Side-chain replacements in a nanobody against a DUF2799 protein

The target is a DUF2799 domain-containing protein from Gammaproteobacteria.

Target sequence: MKRIFFLLTIFIIAGCASQNDFPDSANTQAWQVYGQERAEKGFVEHTKQDLIKQSGLGTLNDEAIKAYRQGYLIGQKQYCSQNASWLGSTGQAYRGICDNIDPFFRQDYMSGVQSHADSL

Starting nanobody, numbered sequentially along the chain: ELQLVESGGGLVQAGGSLTVSCAASGRTLSIYTSGWSRQAPGKERELVAGITAEGIIKYADTVKGRFTISRDNAKNTLYLQMNSLKPEDTAMYYCAARLTISVGGQEEYWGQGTQVTVSG

The predicted pose of the binder on its target:
Amino acid sequence: MKRIFFLLTIFIIAGCASQNDFPDSANTQAWQVYGQERAEKGFVEHTKQDLIKQSGLGTLNDEAIKAYRQGYLIGQKQYCSQNASWLGSTGQAYRGICDNIDPFFRQDYMSGVQSHADSL
Amino acid sequence: ELQLVESGGGLVQAGGSLTVSCAASGRTLSIYTSGWSRQAPGKERELVAGITAEGIIKYADTVKGRFTISRDNAKNTLYLQMNSLKPEDTAMYYCAARLTISVGGQEEYWGQGTQVTVSG
């Protein structure tokens, strides 16, 4: 019974080719994926107002907002688990999304930035 | 605007203990990621302990096991209990707090510092 968790992690979205960049307000799974991908790319979480603006609908149901936030938390944990000094040493931008969950991430990132500058 | 005022620094013998405090005003400290940094003469400022809004605590390796950070939300105050002090712990100790808000906005506040001097 507990081994079903492995099957639930298989890509459900592999066949969902949509013309729209933004999910339908009723498609909560798509909003969860959208939130997760945003955090994995290192972008700061949208406010509720920003989400409503980007949907283009003037309103967005609470279930879609909740799904976005749940996905964002998943992606944020993954993003903030990476080696921060490696991120800095490769010259990648850091937008501060880990500042509120890891008090050392920014310092480690900045150490990597300094290492990158020294190797040029 | 958040204001931070450190106190409790002083002279202490090696092996002794000292607690420094950071009183916050103007805003609620607990929504920030906050912590203690120190700067010895001729050295760069280094983060020694941090605590997030959710209560995640981390320490620099050089102080782990000897220092304890805590936050009293009712008093809007951050503490650093320093035990088994060494001469190399001699530094100006600064309280800092940061918050990353949507659209990449960031708030960062620093206190004036309190001097800790450890003599043999």
């Amino acid at each position: 019974m507990k081994r079903i968790f492995f099957l639930l992690t298989i890509f459900i979205i592999a066949g969902c080719a949509s013309q729209n960049d933004f999910p339908d307000s009723a498609n909560t799974q798509a909003w969860q994926v959208y939130g997760q991908e945003r955090a994995e790319k290192g972008f700061v979480e949208h406010t509720k107002q920003d989400l409503i603006k980007q949907s283009g609908l003037g309103t967005l149901n609470d279930e879609a907002i909740k799904a976005y936030r749940q996905g964002y938390l998943i992606g944020q944990k993954q993003y903030c688990s990476q080696n921060a000094s490696w991120l800095g040493s490769t010259g990648q931008a850091y937008r501060g999304i880990c500042d509120n969950i890891d008090p050392f991430f920014r310092q480690d990132y900045m150490s990597g930035v300094q290492s990158h500058a020294d190797s040029l | 605007e958040l204001q931070l005022v450190e106190s409790g620094g002083g002279l202490v013998q090696a092996g002794g203990s000292l607690t420094v405090s950071c009183a916050a005003s103007g805003r609620t400290l607990s929504i920030y990621t906050s912590g203690w940094s120190r700067q010895a003469p001729g050295k760069e400022r280094e983060l020694v302990a941090g605590i997030t809004a959710e209560g995640i605590i981390k320490y620099a390796d050089t102080v782990k096991g000897r220092f304890t950070i805590s936050r009293d939300n009712a008093k809007n105050t951050l503490y650093l209990q320093m035990n088994s002090l060494k001469p190399e712990d001699t530094a100006m100790y600064y309280c800092a707090a940061r918050l990353t808000i949507s659209v990449g906005g960031q708030e960062e506040y620093w206190g004036q510092g309190t001097q800790v001097t450890v003599s043999g």

All structures and binding effects described here come from computation, not from experiment.

Round 1 makes the replacement T52N in CDR2, where the binder's Thr52 rests against a target loop at Asn100, Ile101 and Pro103. Predicted affinity decreases, and the starting design remains the parent sequence. The variant cannot be placed reliably on the target, so its contacts are unknown. Asparagine lacks threonine's methyl group, and its polar amide may be a poorer neighbor for isoleucine and proline.

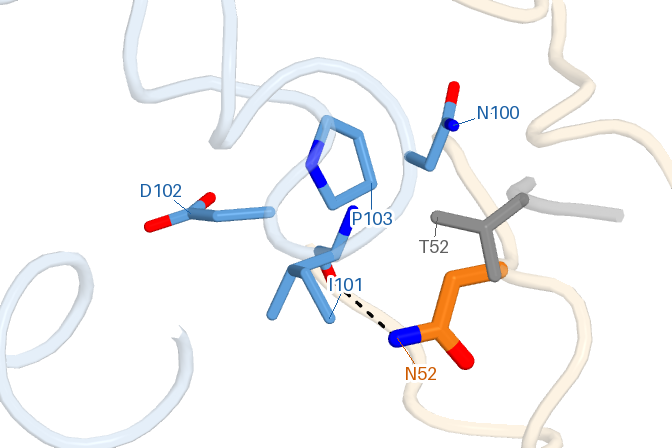
T52N beside target Asn100, Ile101, Asp102 and Pro103, with the old side chain gray, the new one orange and target residues blue. These views use one predicted model apiece and draw its polar contacts as dashes; the text goes by what most predictions agree on, which may be fewer bonds.

Round 2 puts leucine in place of the same threonine, T52L, next to target Asn100, Ile101 and Pro103. The variant ranks about level with the parent sequence and is not kept. The binder settles differently, with Leu52 against target Asp102, and the hydrogen bond from binder Thr33 moves from the backbone of target Asp99 to that of Ile101. A larger aliphatic group seems tolerable here, given some rearrangement.

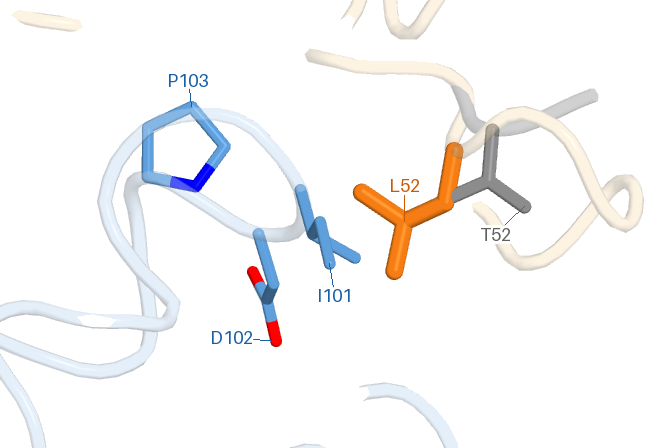
T52L with target Ile101, Asp102 and Pro103, the old binder superimposed on the new pose.

Round 3 moves to CDR3 with V103E. The binder's Val103 only grazes target Asp50. Predicted affinity increases greatly, and this variant becomes the parent sequence. Glu103 forms a salt bridge with Arg38 on a target helix. The likely explanation is that a short nonpolar side chain with little to do gives way to one with the reach and charge to pair with arginine.

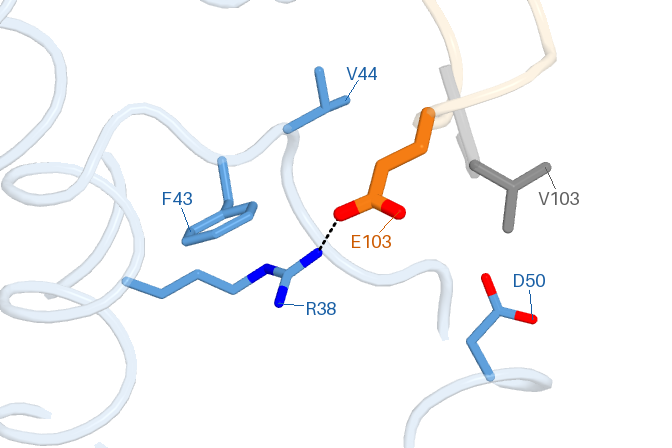
V103E among target Arg38, Phe43, Val44 and Asp50.

Round 4 tests L99N, at a CDR3 leucine that makes only marginal contact with target Asn100. The variant underperforms in silico. Asn99 hydrogen-bonds to target Asn100, as does binder Thr33, while binder Thr100 gains a bond to the backbone of target Gly96 and loses one to Asp99. New hydrogen bonds need not be a net gain, since polar groups must give up water to form them.

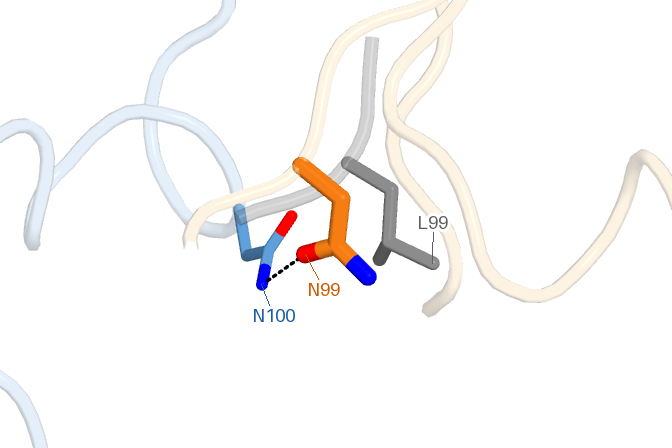
L99N next to target Asn100.

In round 5, L99T changes the same leucine at the fringe of target Asn100. Predicted affinity is much lower. The backbone of Thr99 hydrogen-bonds to target Arg106, but binder Leu47 loses its backbone bond to target Gln107, and binder Thr100 leaves target Val44. Threonine is short, polar and branched close to the backbone, so it may support the shape of CDR3 less well than leucine.

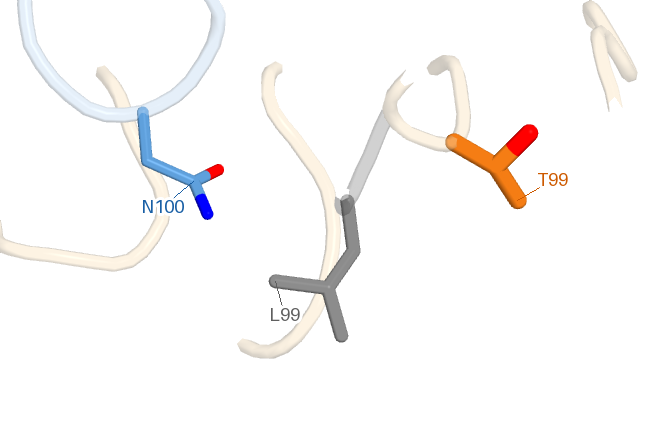
L99T next to target Asn100.

Round 6 tries L99R, again exchanging the leucine that brushes target Asn100. Predicted affinity is essentially unchanged, and the parent sequence keeps Leu99. Arg99 finds no lasting partner on the target. Leucine and arginine both offer a stretch of hydrocarbon that asparagine and threonine cannot match, which suggests that this position serves the binder's own loop structure more than the interface.

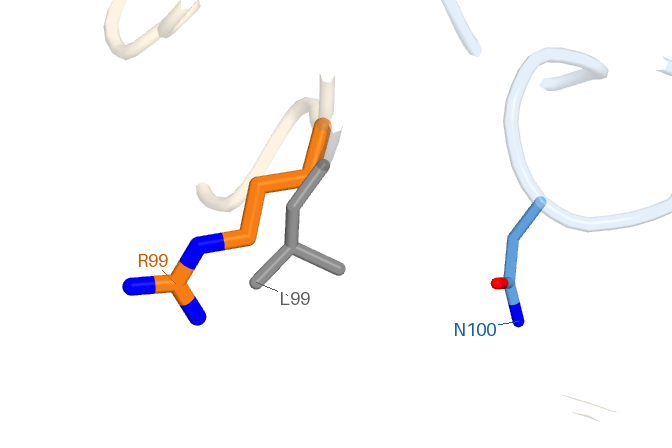
L99R next to target Asn100.

Round 7 makes T100Q in CDR3. The binder's Thr100 lies against target Val44 and Gly96, hydrogen-bonds to Asp99, and uses its backbone to bond with target Asn100. The replacement is predicted to weaken binding. Gln100 still touches Val44 and Gly96, but the hydrogen bonds are gone, and binder Arg98 loses contact with target Asp99. Threonine probably holds its hydroxyl at a distance that the longer glutamine overshoots.

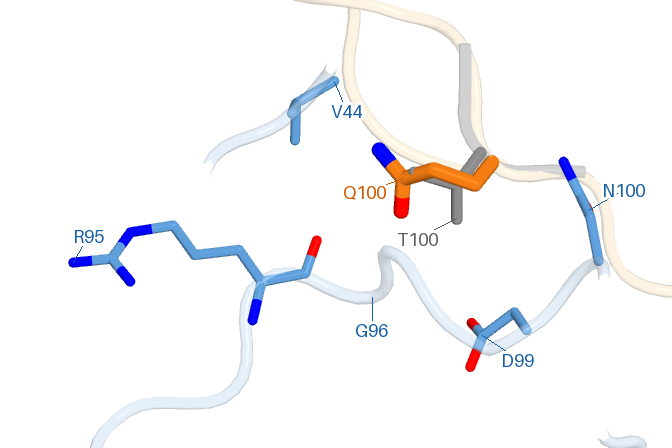
T100Q among target Val44, Arg95, Gly96, Asp99 and Asn100.

Round 8 introduces K58W in CDR2. The binder's Lys58 runs along target Asp102, Pro103 and Phe104 and forms a salt bridge with the aspartate. The variant ranks far lower, and no dependable model of its complex emerges. Lysine appears to suit this patch because it combines a slender hydrocarbon stem with a charged tip. Tryptophan removes the charge and adds a rigid ring that may not fit.

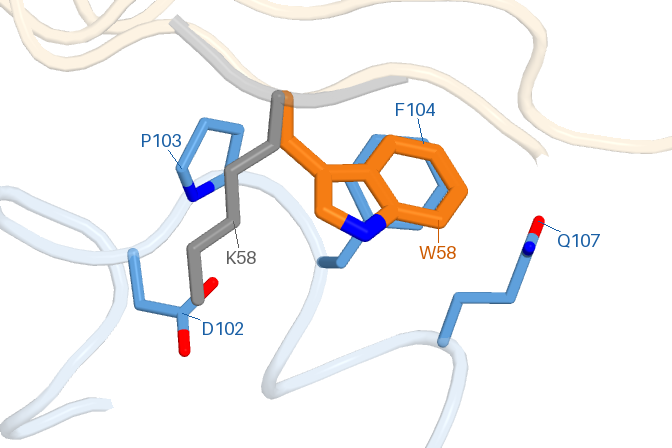
K58W superimposed on the earlier design's pose, with target Asp102, Pro103, Phe104 and Gln107.

Round 9 tests R98G in CDR3. The binder's Arg98 contacts target Asp99 and Arg106, with the positive charges of the arginines close together. Predicted affinity increases, and the parent sequence now carries R98G/V103E. Gly98 scarcely reaches Arg106, and the binder repositions. Its Leu47, Glu54 and Thr100 come against target Gln107, Asn100 and Arg95, respectively, while some other contacts lapse. Relief of charge repulsion is a plausible cause, though glycine's small size and flexibility may also contribute.

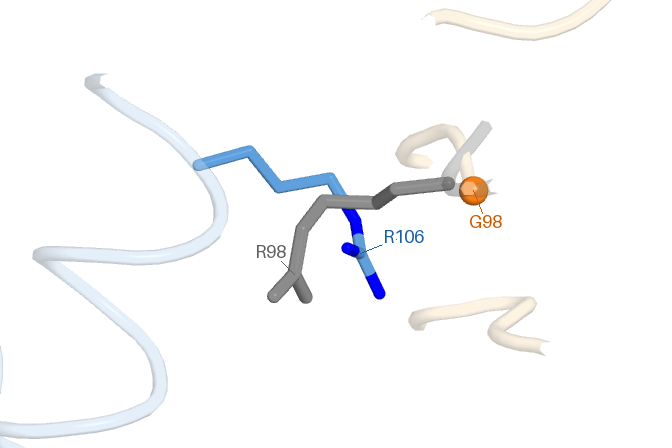
R98G near target Arg106, the old binder superimposed on the new pose.

Round 10 adds a methyl group with G98A, where the binder's glycine has only a glancing contact with target Arg106. This variant ranks lower, so Gly98 stays. Ala98 has no consistent target contact. Elsewhere the model gains some interactions, including binder Ala60 against target Phe104, but binder Glu54 leaves target Asn100 and binder Thr100 leaves target Arg95. Since alanine is neutral, charge cannot be the whole story at this position, and glycine may permit a backbone shape that side chains hinder.

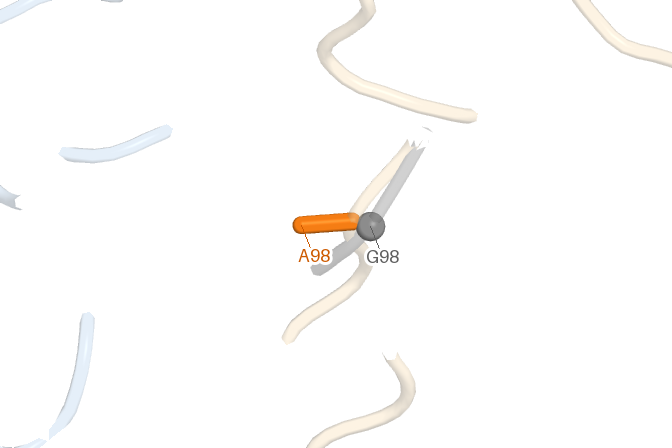
G98A with the old binder superimposed on the new pose and no target residue near enough to draw.

Round 11 makes E54L, at a CDR2 glutamate that leans on target Asn100. Predicted affinity hardly moves, and the parent sequence retains Glu54. Leu54 touches the same asparagine. Because an acidic and a nonpolar side chain do about equally well, the charge here probably contributes little.

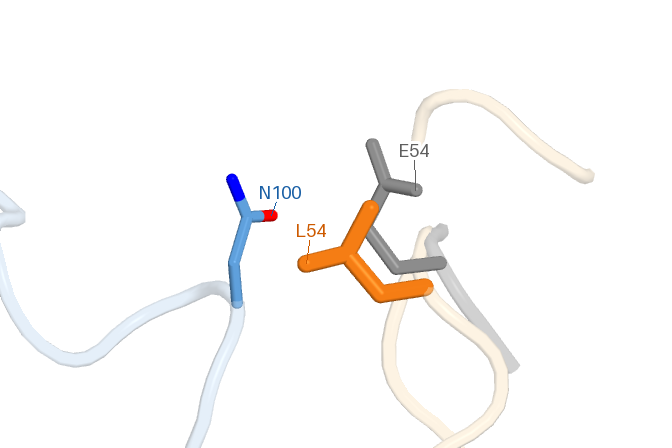
E54L beside target Asn100.

Round 12 examines G50H in CDR2, where the binder's Gly50 is just within reach of target Pro103 and Phe104. Predicted affinity decreases sharply. The modelling yields no trustworthy binding arrangement, so the reason is uncertain. One reading is that the glycine leaves room for the target's proline and phenylalanine rings, and that histidine intrudes on that space.

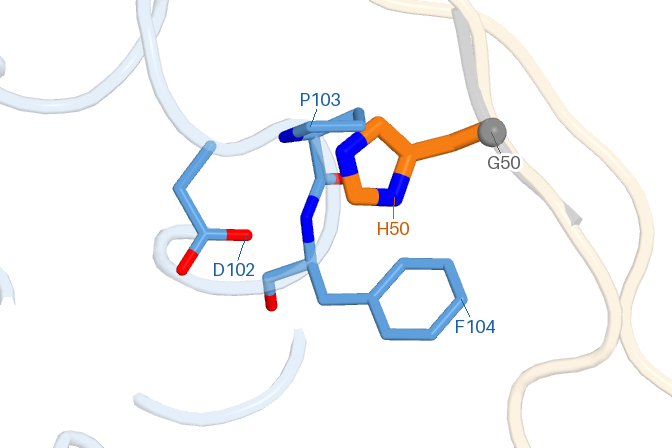
G50H superimposed on the earlier design's pose, with target Asp102, Pro103 and Phe104.

Round 13 tries G50S at the same glycine, close to target Pro103 and Phe104. The variant underperforms by a wide margin in silico. Ser50 contacts Pro103, and the binder is displaced. Its Thr33 trades a hydrogen bond with the backbone of target Asp99 for one with that of Asn100, and its Leu47 and Thr52 lose contact with target Gln107 and Asn100, respectively. Even a small side chain seems to act as a wedge here.

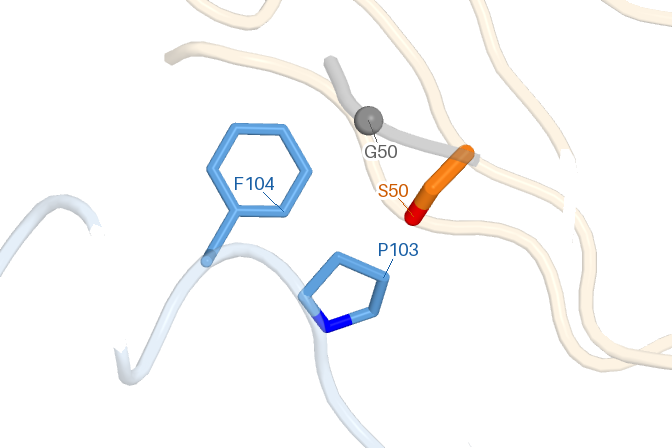
G50S facing target Pro103 and Phe104.

Round 14 returns to binder Thr52 with T52S. In the current parent sequence, this threonine sits against target Asn100 and Pro103. The replacement is predicted to weaken binding greatly. Ser52 touches Asn100 and hydrogen-bonds to it but no longer meets Pro103. The binder also moves, and its Thr100 loses hydrogen bonding to target Asp99. Serine keeps threonine's hydroxyl and lacks only the methyl, which points to nonpolar contact as the valuable feature.

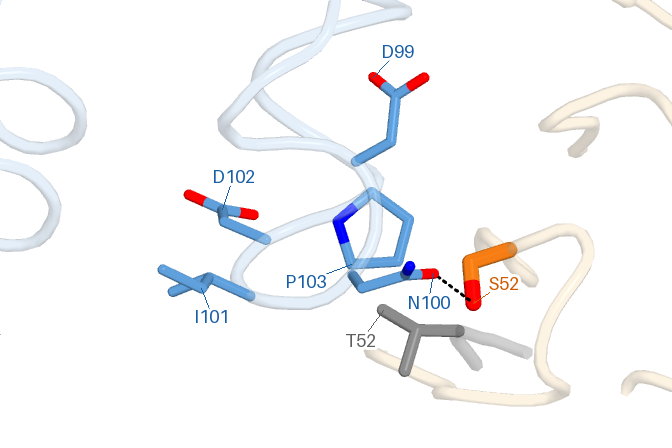
T52S along the target loop from Asp99 through Pro103.

In round 15, T52H places an imidazole ring where the binder's threonine meets target Asn100 and Pro103. Predicted affinity is far lower, and the variant has no well-defined position on the target. Size alone is an unlikely explanation, since leucine is tolerated in an earlier parent sequence. Asparagine, serine and histidine all lack the methyl groups found in threonine and leucine, so the site appears to prefer aliphatic carbon.

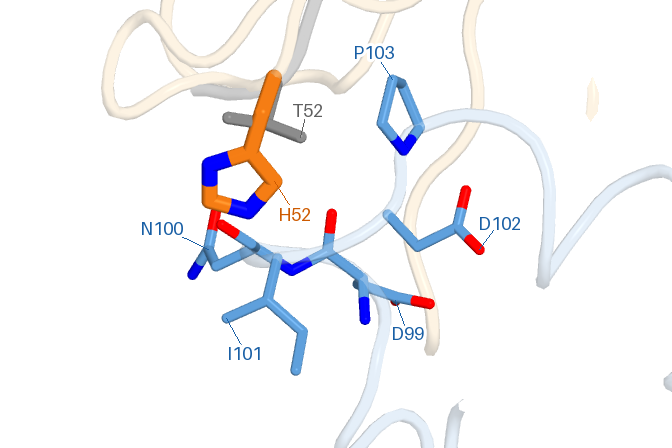
T52H superimposed on the earlier design's pose, with target Asp99 through Pro103.

Round 16 makes E108F in CDR3. The binder's Glu108 lies against Arg106 on a target helix and forms a salt bridge with it. The variant ranks much lower than the parent sequence. Phe108 contacts target Met110 instead, while binder Gln106 no longer rests against target Arg106 or Met110. The new hydrophobic contact apparently cannot repay the loss of the charge pair and the disturbance nearby.

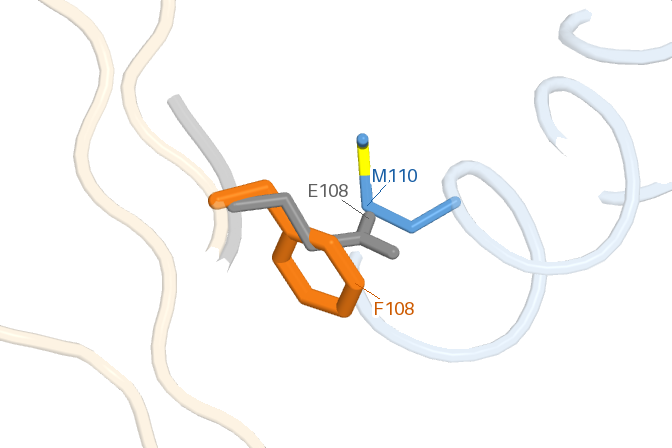
E108F near target Met110, the old binder superimposed on the new pose.

Round 17 tests E108Y, exchanging the same salt-bridge partner of target Arg106 for tyrosine. Predicted affinity decreases steeply, and Glu108 is retained. Tyr108 touches both Arg106 and Met110 of the target but offers no opposite charge. As with phenylalanine, binder Thr100 loses its backbone hydrogen bond to target Asp99. Together, the aromatic variants suggest that this position needs to complement the arginine's charge as well as touch it.

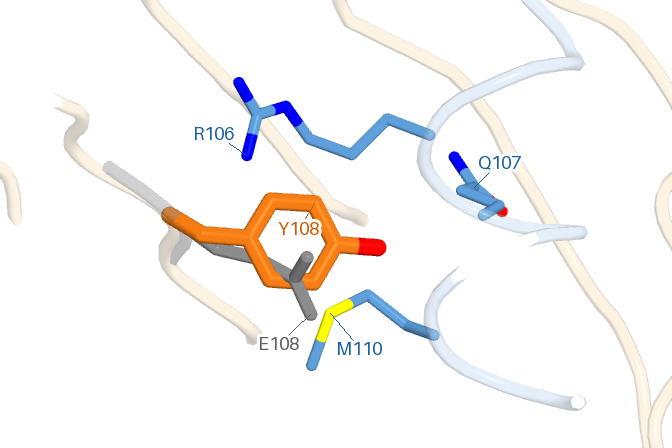
E108Y with target Arg106, Gln107 and Met110, the old binder superimposed on the new pose.

Round 18 introduces G50W at the CDR2 glycine that skims target Pro103 and Phe104. In silico, the variant underperforms severely, and no convincing complex is predicted. Serine, histidine and tryptophan differ widely in size and chemistry, yet each carries a large penalty. The simplest inference is that the target approaches too closely to leave room for a side chain.

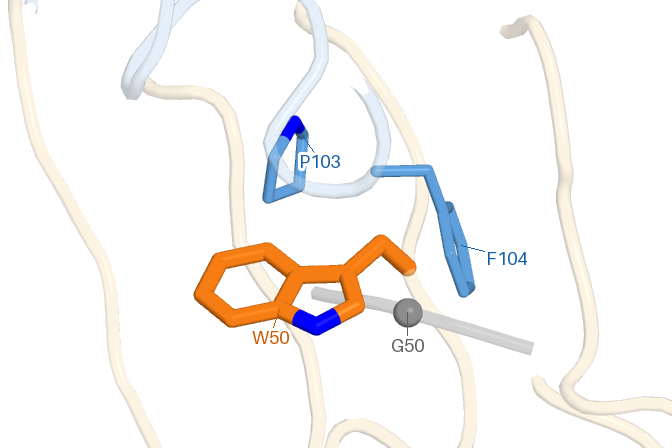
G50W facing target Pro103 and Phe104.

Round 19 makes Q106Y in CDR3. The binder's Gln106 hydrogen-bonds to target Arg106 and lies against both that arginine and Met110. The replacement is predicted to strengthen binding and is carried forward. Tyr106 rests on Arg106 without the hydrogen bond. Binder Thr52 and Ala60 regain contact with target Ile101 and Phe104, respectively, while binder Glu54 and Thr100 give up some interactions. An aromatic ring can pair favorably with arginine's flat, charged end, which may explain the gain, although the adjustments elsewhere could share in it.

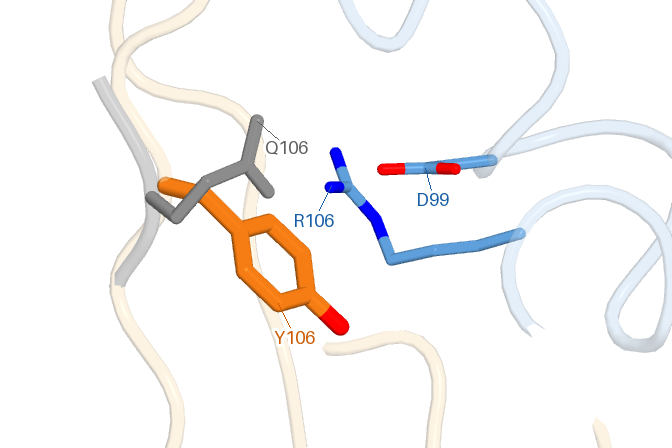
Q106Y with target Asp99 and Arg106, the old binder superimposed on the new pose.

The highest-ranked design of the series is R98G/V103E/Q106Y. Its predicted affinity is far higher than that of the starting nanobody, and its interface is modelled with confidence.

Final sequence: ELQLVESGGGLVQAGGSLTVSCAASGRTLSIYTSGWSRQAPGKERELVAGITAEGIIKYADTVKGRFTISRDNAKNTLYLQMNSLKPEDTAMYYCAAGLTISEGGYEEYWGQGTQVTVSG

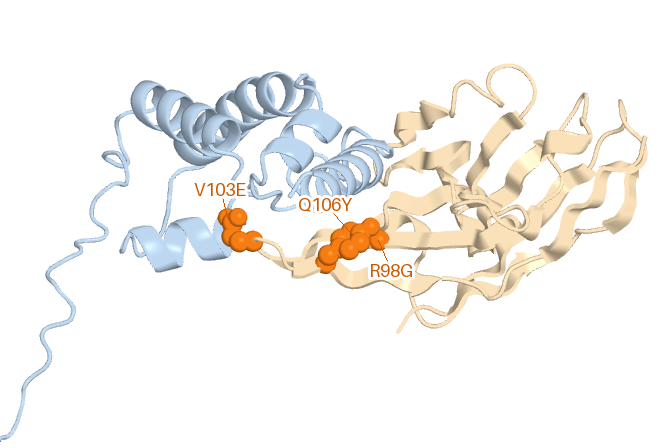
The whole final complex, with the target pale blue, the binder pale orange and the side chains changed by R98G/V103E/Q106Y as orange spheres.

The predictions favor a binder whose CDR3 complements the target's arginines. Binder Glu103 pairs with target Arg38, lies against Phe43 and Val44, and hydrogen-bonds to the Val44 backbone. Around target Arg106, the preferred binder residues are an acidic Glu108, an aromatic Tyr106 and Gly98, which outranks both arginine and alanine. Binder Thr100 supplies a short hydroxyl-bearing side chain for target Gly96 and Asp99, and binder Gly104 bonds backbone to backbone with target Arg95.

Along the target stretch from Asp99 to Phe104, the predictions favor a close fit, with no side chain at binder position 50, aliphatic carbon at 52, and Lys58 to meet target Asp102. Binder Thr33, Leu47, Ile56 and Ala60 also line this surface, though their preferences are untested. Binder position 54 accepts leucine, and position 99 accepts arginine.

The models disfavor filling the space at binder position 50, putting asparagine, serine or histidine at 52, using short polar residues at 99, lengthening Thr100 to glutamine, and trading the salt bridges at 58 or 108 for aromatic bulk.